The binder covers a broad surface of an ArsR family transcriptional regulator from Bacillales: a helical face, a patch of strands with neighbouring loops, and an extended stretch near the C-terminus. It is a 93-residue minibinder that meets this surface mainly through three helices and a loop.

Target sequence: MNNPQAIFPLQLECTLYFETNQYAYETVEGLSLRLGRNAADLVKTLEHLVKLDILQVDGEGLNAVYCYNQPKLVSGVELSWEKS

Starting binder sequence: GASYKEILERLLRKKGKRRNASEVSPEDVARFMNLLQTLLTLYKATDSQDLKSRIRDTMLRKRKILNSLSNEILGEQIEKAKEWRRQVSELFD

This is the structural model for those sequences.
């Protein structure tokens, strides 16, 4: 069943997941299980977010690991800017 | 190919090197503005009020961070930052 809202919410859900969980390292399969979303759709979304430099990726195929590409906006520890 | 553990270690080393840099780079500011613009675009594109509320909360937290950045740090992003703030204010204030 195609839900028109699933296309945009998937991109949003991934962006918010990694923004909220900035230390997460996820394979597509892991994220599929965590979010309950189709893995094939996740790959397209994740690749788009990597192209936007919002996520980083390393590894090949199903072993690829995605993580948040956090901007360093202060000297030293990035964790401090998330507290506000 | 590389194992999950090896991949994770490479990513962690890359993040560690960036955290140890002494100055905010233009690339990091641009990356931050890309995130801000993406959040704004997704806010406008989604019809889900639950998701809109979550994006709004995230954007307001990011606005506080953006407002803490001097024009010297913002550099080439000054005009994008001004426009993003204007649009966020129009939507949420």

All structures and outcomes here are predicted by a model, and none is measured. Each candidate makes substitutions in the working design, the best binder so far, which at first is the starting sequence.

Problem: What does Val24Glu, in the loop after the binder's first helix, do?

Solution: Computed binding goes down sharply. Val24 rests against target Leu73, and a charged carboxylate is probably a poor partner for that hydrocarbon side chain. The candidate cannot be placed reliably on the target, so its new contacts are unknown. Valine stays.

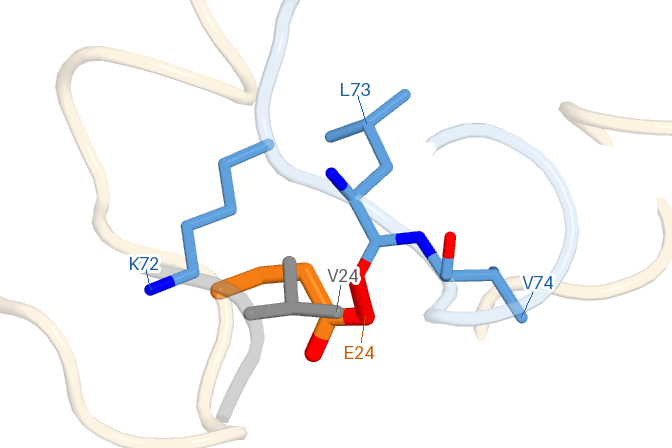
Val24Glu is shown near target Lys72, Leu73 and Val74, with the old side chain gray, the new one orange and the target residues blue. The close-ups each come from a single predicted structure, whose polar contacts are dashed; some don't hold up in repeat predictions, and the text doesn't count them.

Problem: How do Lys62Ala and Ile65Lys, both in the third helix, fare together?

Solution: The pair sends computed binding far down, leaving no dependable bound structure. Alanine cannot keep the salt bridge from Lys62 to target Glu19, while lysine puts a charge where Ile65 grazes target Leu73. Either could be responsible, and neither is kept.

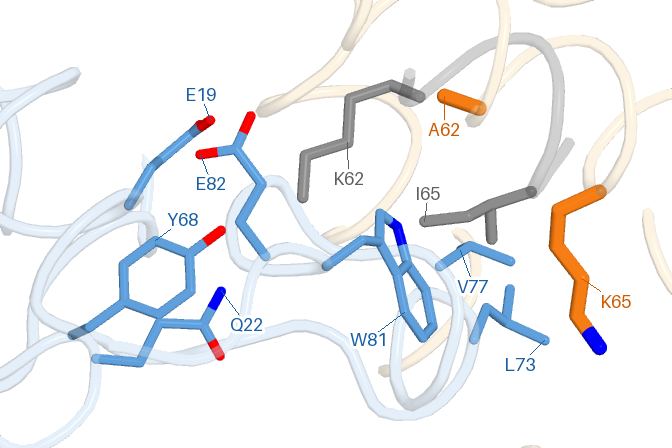
Lys62Ala and Ile65Lys appear with target residues including Glu19 and Leu73.

Problem: What follows from Ala21Gly in the loop combined with Lys62Arg?

Solution: Computed binding drops steeply, and the binder's placement becomes uncertain. Ala21 hydrogen-bonds to target Lys72 through its backbone, which glycine may make too flexible. Arginine keeps the charge that pairs with target Glu19 but presents it in a different shape. The two effects cannot be separated, and the pair is set aside.

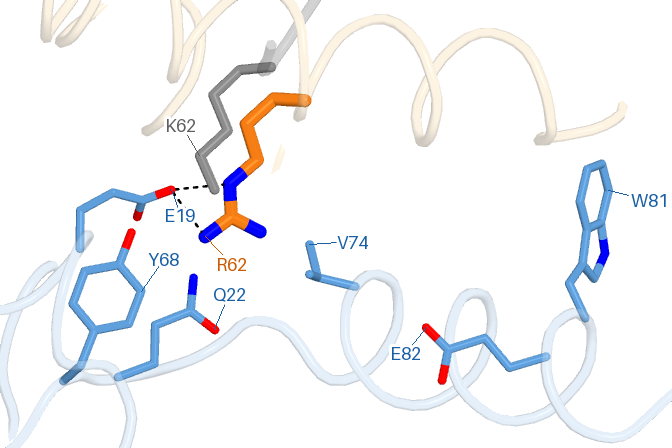
Lys62Arg is drawn with target Glu19, Gln22, Tyr68 and Trp81.

Problem: What is the effect of Leu11Tyr in the first helix?

Solution: Computed binding goes down by a wide margin. Leu11 nestles among target Tyr25, Asp58, Val65 and Cys67, a site that may have no room for a long, rigid ring with a polar tip. No trustworthy complex is available to confirm this. Leucine remains.

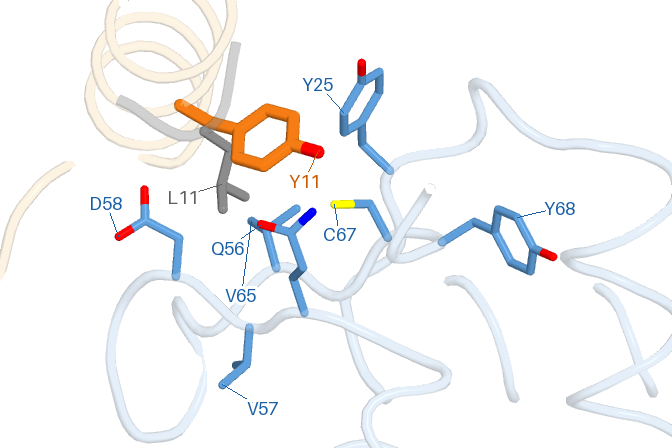
Leu11Tyr is shown among target Tyr25, Asp58, Val65 and Cys67.

Problem: How does the binder respond to Arg10Tyr in the first helix plus Ala21Tyr in the loop?

Solution: Computed binding falls heavily, so both are discarded. Tyrosine cannot reproduce the salt bridge from Arg10 to target Asp58, and a bulky ring at position 21 might disturb the backbone hydrogen bond to target Lys72. Without a reliable structure, the blame remains unassigned.

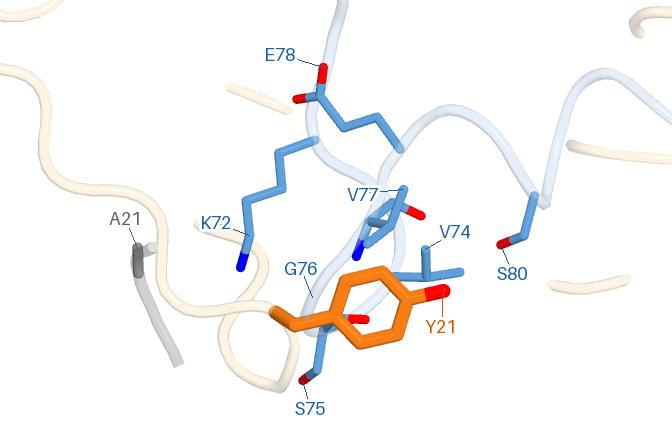
Ala21Tyr, laid onto the earlier design's pose, appears beside target Lys72, Val74 and Gly76.

Problem: What happens with Lys62Ile alone?

Solution: Computed binding goes far down, with no convincing bound arrangement. Isoleucine is branched and uncharged, so it cannot pair with target Glu19 as Lys62 does. All three candidates altering this lysine fare badly, suggesting that both its charge and its shape matter, although only this one isolates the position. Lysine stays.

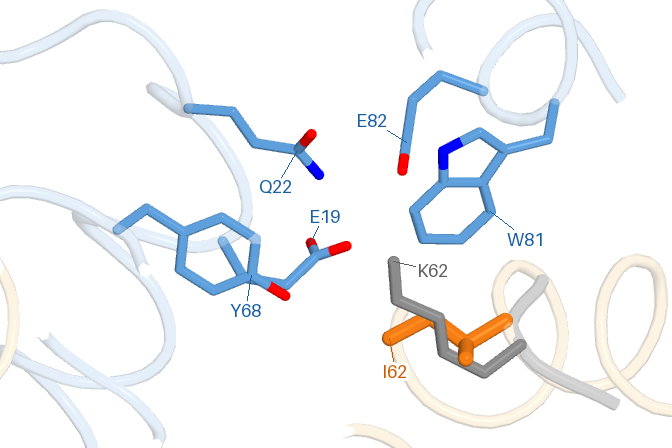
Lys62Ile is laid onto the earlier design's pose near target Glu19, Gln22 and Tyr68.

Problem: What does Ile55Ala, in the third helix, do?

Solution: Computed binding goes up sharply. Ile55 lies against target Leu12, whereas alanine meets both Leu12 and Leu16 as the binder shifts. Binder Leu39, Thr46 and Leu51 gain contacts with target Thr15, Pro9 and Glu13, respectively, while binder Ile7 and Lys15 lose some of theirs. The smaller side chain plausibly lets the helices settle closer together. Ala55 enters the working design.

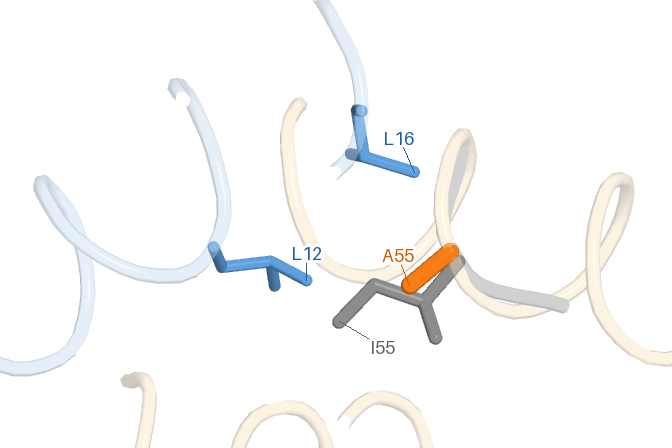
Ile55Ala is shown with target Leu12 and Leu16.

Problem: How does Glu23Leu, in the loop, compare with the working design?

Solution: Computed binding is essentially unchanged. Glutamate only brushes target Lys72, and leucine only brushes target Val74 and Gly76, so neither seems to contribute much. Glu23 is retained.

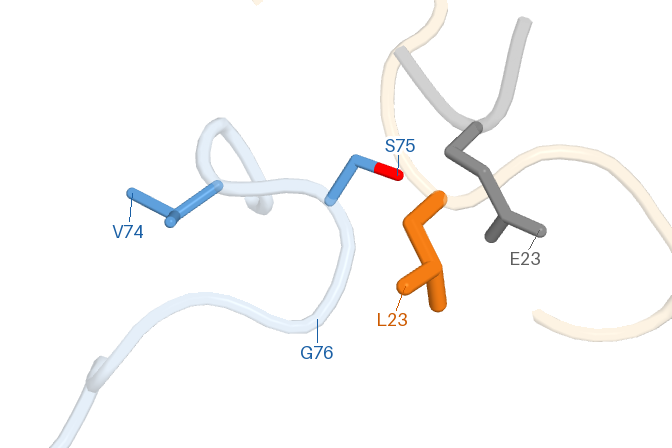
Glu23Leu appears alongside target Val74, Ser75 and Gly76.

Problem: What comes of Leu42Tyr in the second helix?

Solution: Computed binding goes down. Leu42 touches target Phe8, Gln11 and Leu12; tyrosine adds a hydrogen bond to Gln11 but loses Phe8. The binder also shifts, and its Ile7, Leu11 and Leu39 each give up a contact. The added bulk seems to cost more than the bond repays, and tyrosine is rejected.

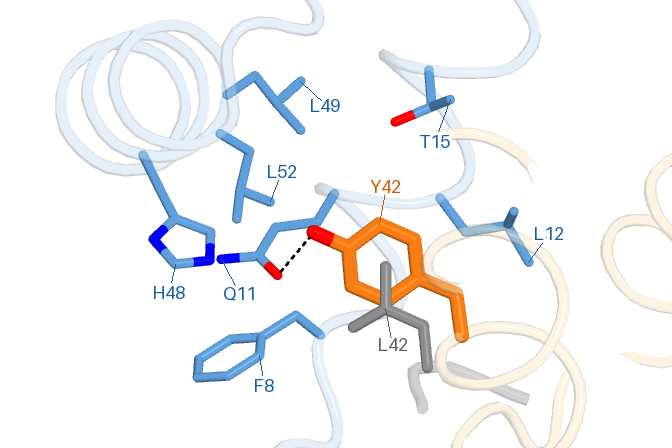
Leu42Tyr is drawn with target residues including Phe8, Gln11 and Leu12.

Problem: What does Glu6Leu, early in the first helix, change?

Solution: Computed binding holds about level, although the pose shifts. Neither side chain makes a lasting contact with the target, which probably explains the indifference. The working design keeps Glu6.

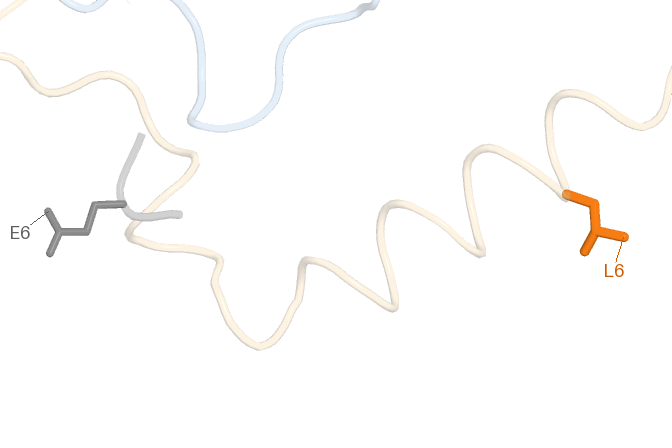
Glu6Leu is shown with the old binder laid onto the new pose and no target residue near enough to draw.

Problem: How does Arg31Ala, in the second helix, fare?

Solution: Computed binding goes up. The local contacts do not explain this: arginine forms a salt bridge with target Asp53 and a hydrogen bond to target Asn69, and alanine hardly reaches either. Elsewhere, binder Ile7 regains target Gly59, and binder Lys15 and Arg18 bond to the backbones of target Gln22 and Gln70. Removing the long side chain may help the first helix seat itself. Ala31 is carried forward.

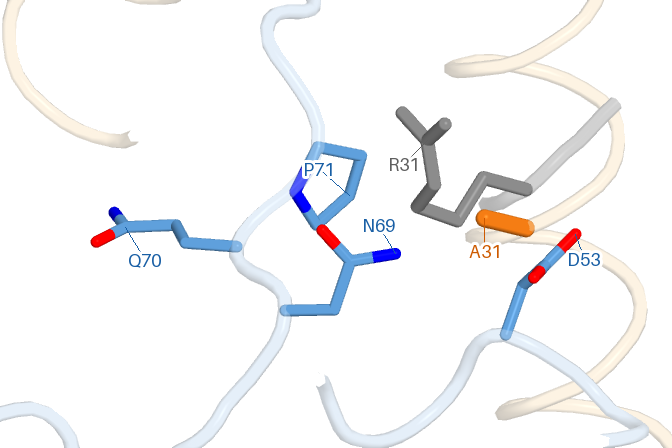
Arg31Ala appears with target Asp53, Asn69, Gln70 and Pro71.

Problem: What results from Arg54Asp together with Ile65Leu, both in the third helix?

Solution: Computed binding plunges, and no reliable complex emerges. Arg54 leans on target Leu16, a contact that short, negative aspartate would probably serve poorly. Ile65 only skims target Leu73, but its replacement cannot be cleared of blame. Neither substitution is kept.

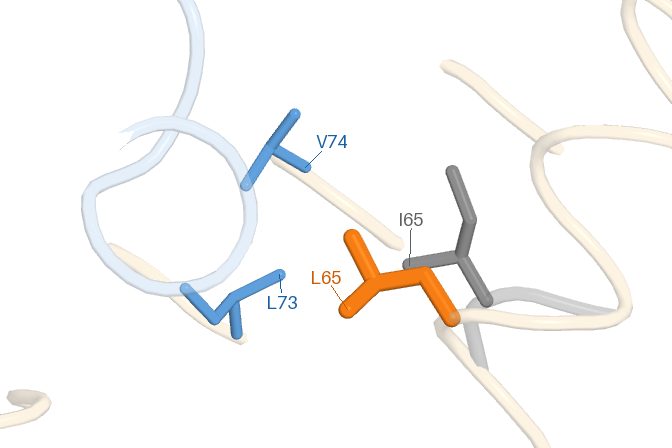
Ile65Leu is shown beside target Leu73 and Val74.

Problem: What is the effect of Arg19Met at the end of the first helix?

Solution: Computed binding stays about where it was. Arginine hydrogen-bonds to target Gln70 and touches Ser80. Methionine instead lies against target Gln70, Lys72 and Glu78, and its backbone bonds to Lys72. The exchange appears even, and methionine is not adopted.

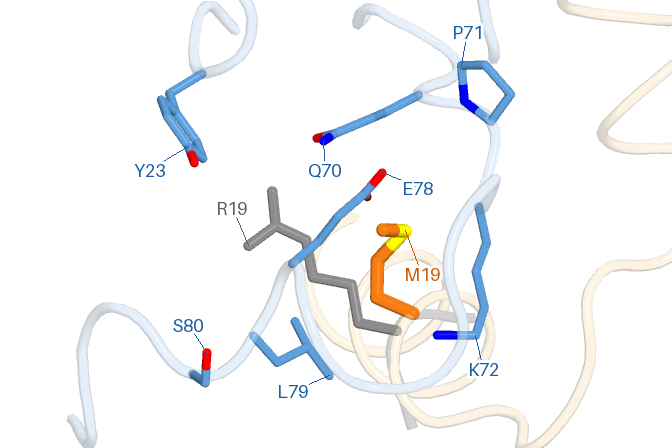
Arg19Met is drawn among target Gln70, Lys72, Glu78 and Ser80.

Problem: How does the second helix take Phe32Trp?

Solution: Computed binding goes down. Both rings rest on target Pro71 and Leu73, so the contacts give no clear reason; the larger indole may simply fit less comfortably. Phenylalanine stays.

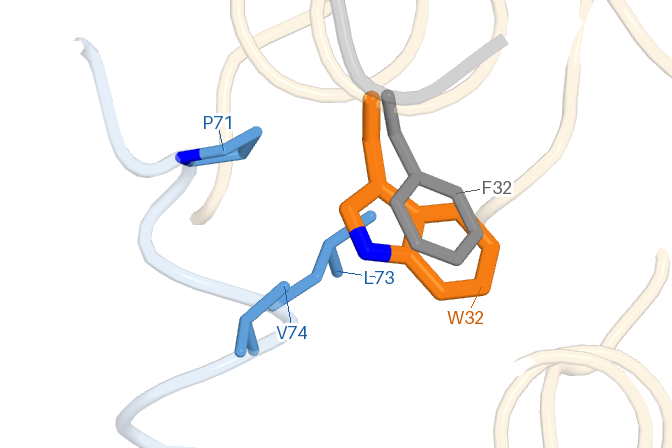
Phe32Trp appears with target Pro71, Leu73 and Val74.

Problem: What do Arg19Gln in the first helix and Leu42Gly in the second do together?

Solution: They bring computed binding up. Gln19 bonds to the backbone of target Gln70 and, through its own backbone, to target Lys72, in place of arginine's contacts with Gln70 and Ser80. Gly42 gives up most of leucine's packing against target Phe8, Gln11 and Leu12. Some other contacts go too, but binder Arg10 and Leu11 gain packing along target Gln56 to Asp58, suggesting a better fit on that strand. This candidate alone cannot apportion the credit. Both substitutions join the working design.

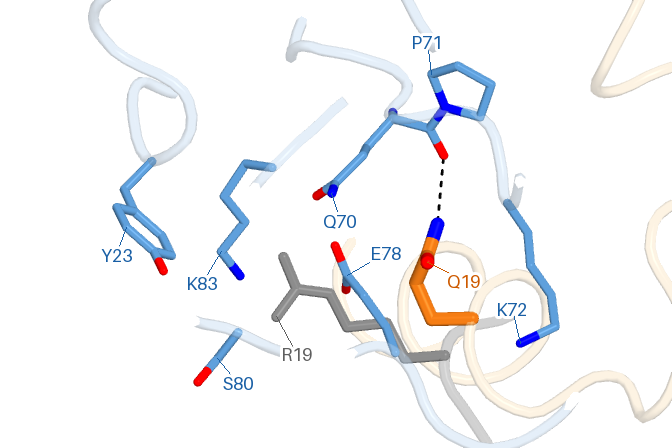
Arg19Gln is shown near target Gln70, Lys72, Glu78 and Ser80.

Problem: What happens when Gln19Arg restores the arginine, with Gly42 still present?

Solution: Computed binding hardly moves. Arginine only grazes target Lys72, and glutamine's hydrogen bonds disappear, as do polar contacts from binder Arg18, Ser22 and Lys62. Since position 19 matters so little, Leu42Gly probably accounts for the preceding gain, consistent with bulky tyrosine doing harm there. Gln19 remains.

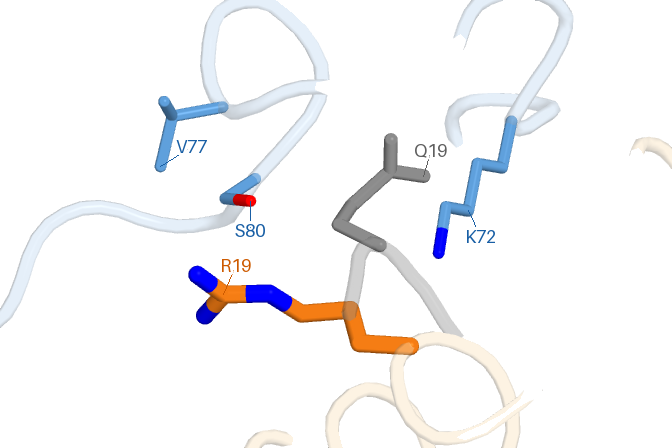
Gln19Arg appears with target Lys72, Val77 and Ser80, with the old binder laid onto the new pose.

Problem: How do Leu35Gln in the second helix and Thr58His in the third fare?

Solution: Computed binding is about the same. Gln35 keeps leucine's contact with target Ile54, adds Pro71 and hydrogen-bonds to target Tyr68. His58 keeps threonine's contacts with target Leu16 and Glu19 and bonds to the latter. However, binder Arg61 loses its salt bridge to that glutamate, and binder Lys62 also loses contacts. Gains and losses may cancel, and the pair is not carried forward.

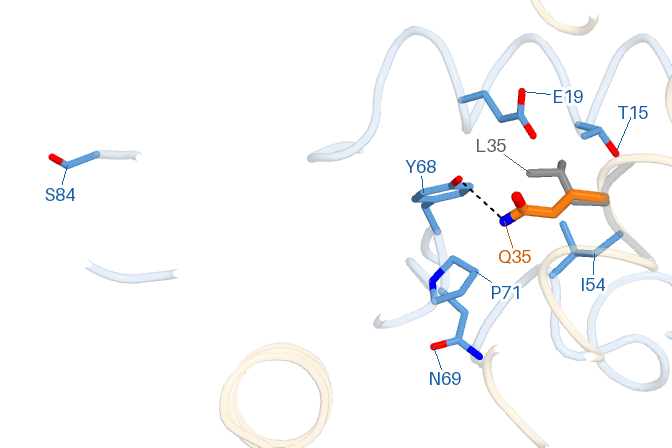
Leu35Gln is drawn with target residues including Ile54, Tyr68 and Pro71.

Problem: What follows from Leu11Thr in the first helix with Gly42Leu in the second?

Solution: Computed binding goes down steeply. Leu11 spans target Tyr25, Gln56, Val57, Asp58, Val65 and Cys67, whereas the shorter, polar threonine scarcely reaches Cys67. Binder Ile7, Arg10 and Lys15 lose contacts as well, while Leu42 recovers its packing on target Phe8, Gln11 and Leu12. Emptying the site of Leu11 is a likely cause, but reversing Gly42 probably contributes. Neither substitution is kept.

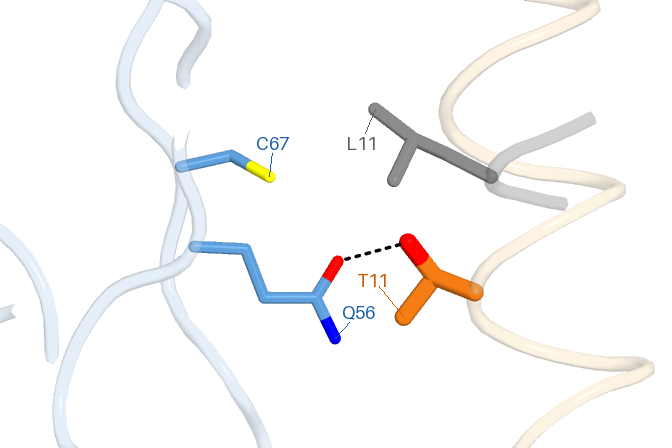
Leu11Thr is shown near target Gln56 and Cys67, with the old binder laid onto the new pose.

The best design of the series carries Arg19Gln, Arg31Ala, Leu42Gly and Ile55Ala. Its computed binding is far above that of the start, and its interface is predicted with confidence.

Final binder sequence: GASYKEILERLLRKKGKRQNASEVSPEDVAAFMNLLQTLLTGYKATDSQDLKSRARDTMLRKRKILNSLSNEILGEQIEKAKEWRRQVSELFD

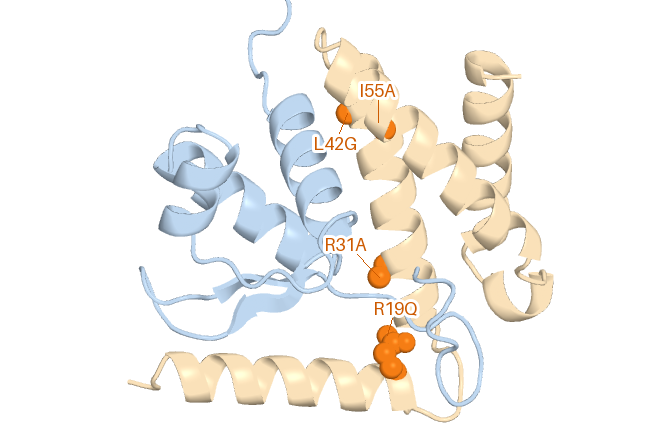
The whole final complex is shown with the target pale blue, the binder pale orange and the side chains that differ from the start as orange spheres.

Against this target, the predictions favor hydrophobic side chains of matched size at three binder positions: Leu11 against the target's strands and Tyr25, Val24 against target Leu73, and Phe32 against target Pro71 and Leu73. They also favor Lys62 opposite target Glu19. Binder Arg10, Ala21, Arg54 and Ile65 are prudent to keep, though the evidence comes only from paired substitutions.

Small residues are preferred at binder positions 55 and probably 42, facing the target helix around Leu12, and at 31, facing target Asp53, even at the price of a salt bridge. Binder positions 6, 19 and 23 tolerate the alternatives tried, as do 35 and 58 when changed together. The predictions argue against larger rings at binder positions 11, 32 and 42, a negative charge at 24, and a hydrophobic replacement for Lys62.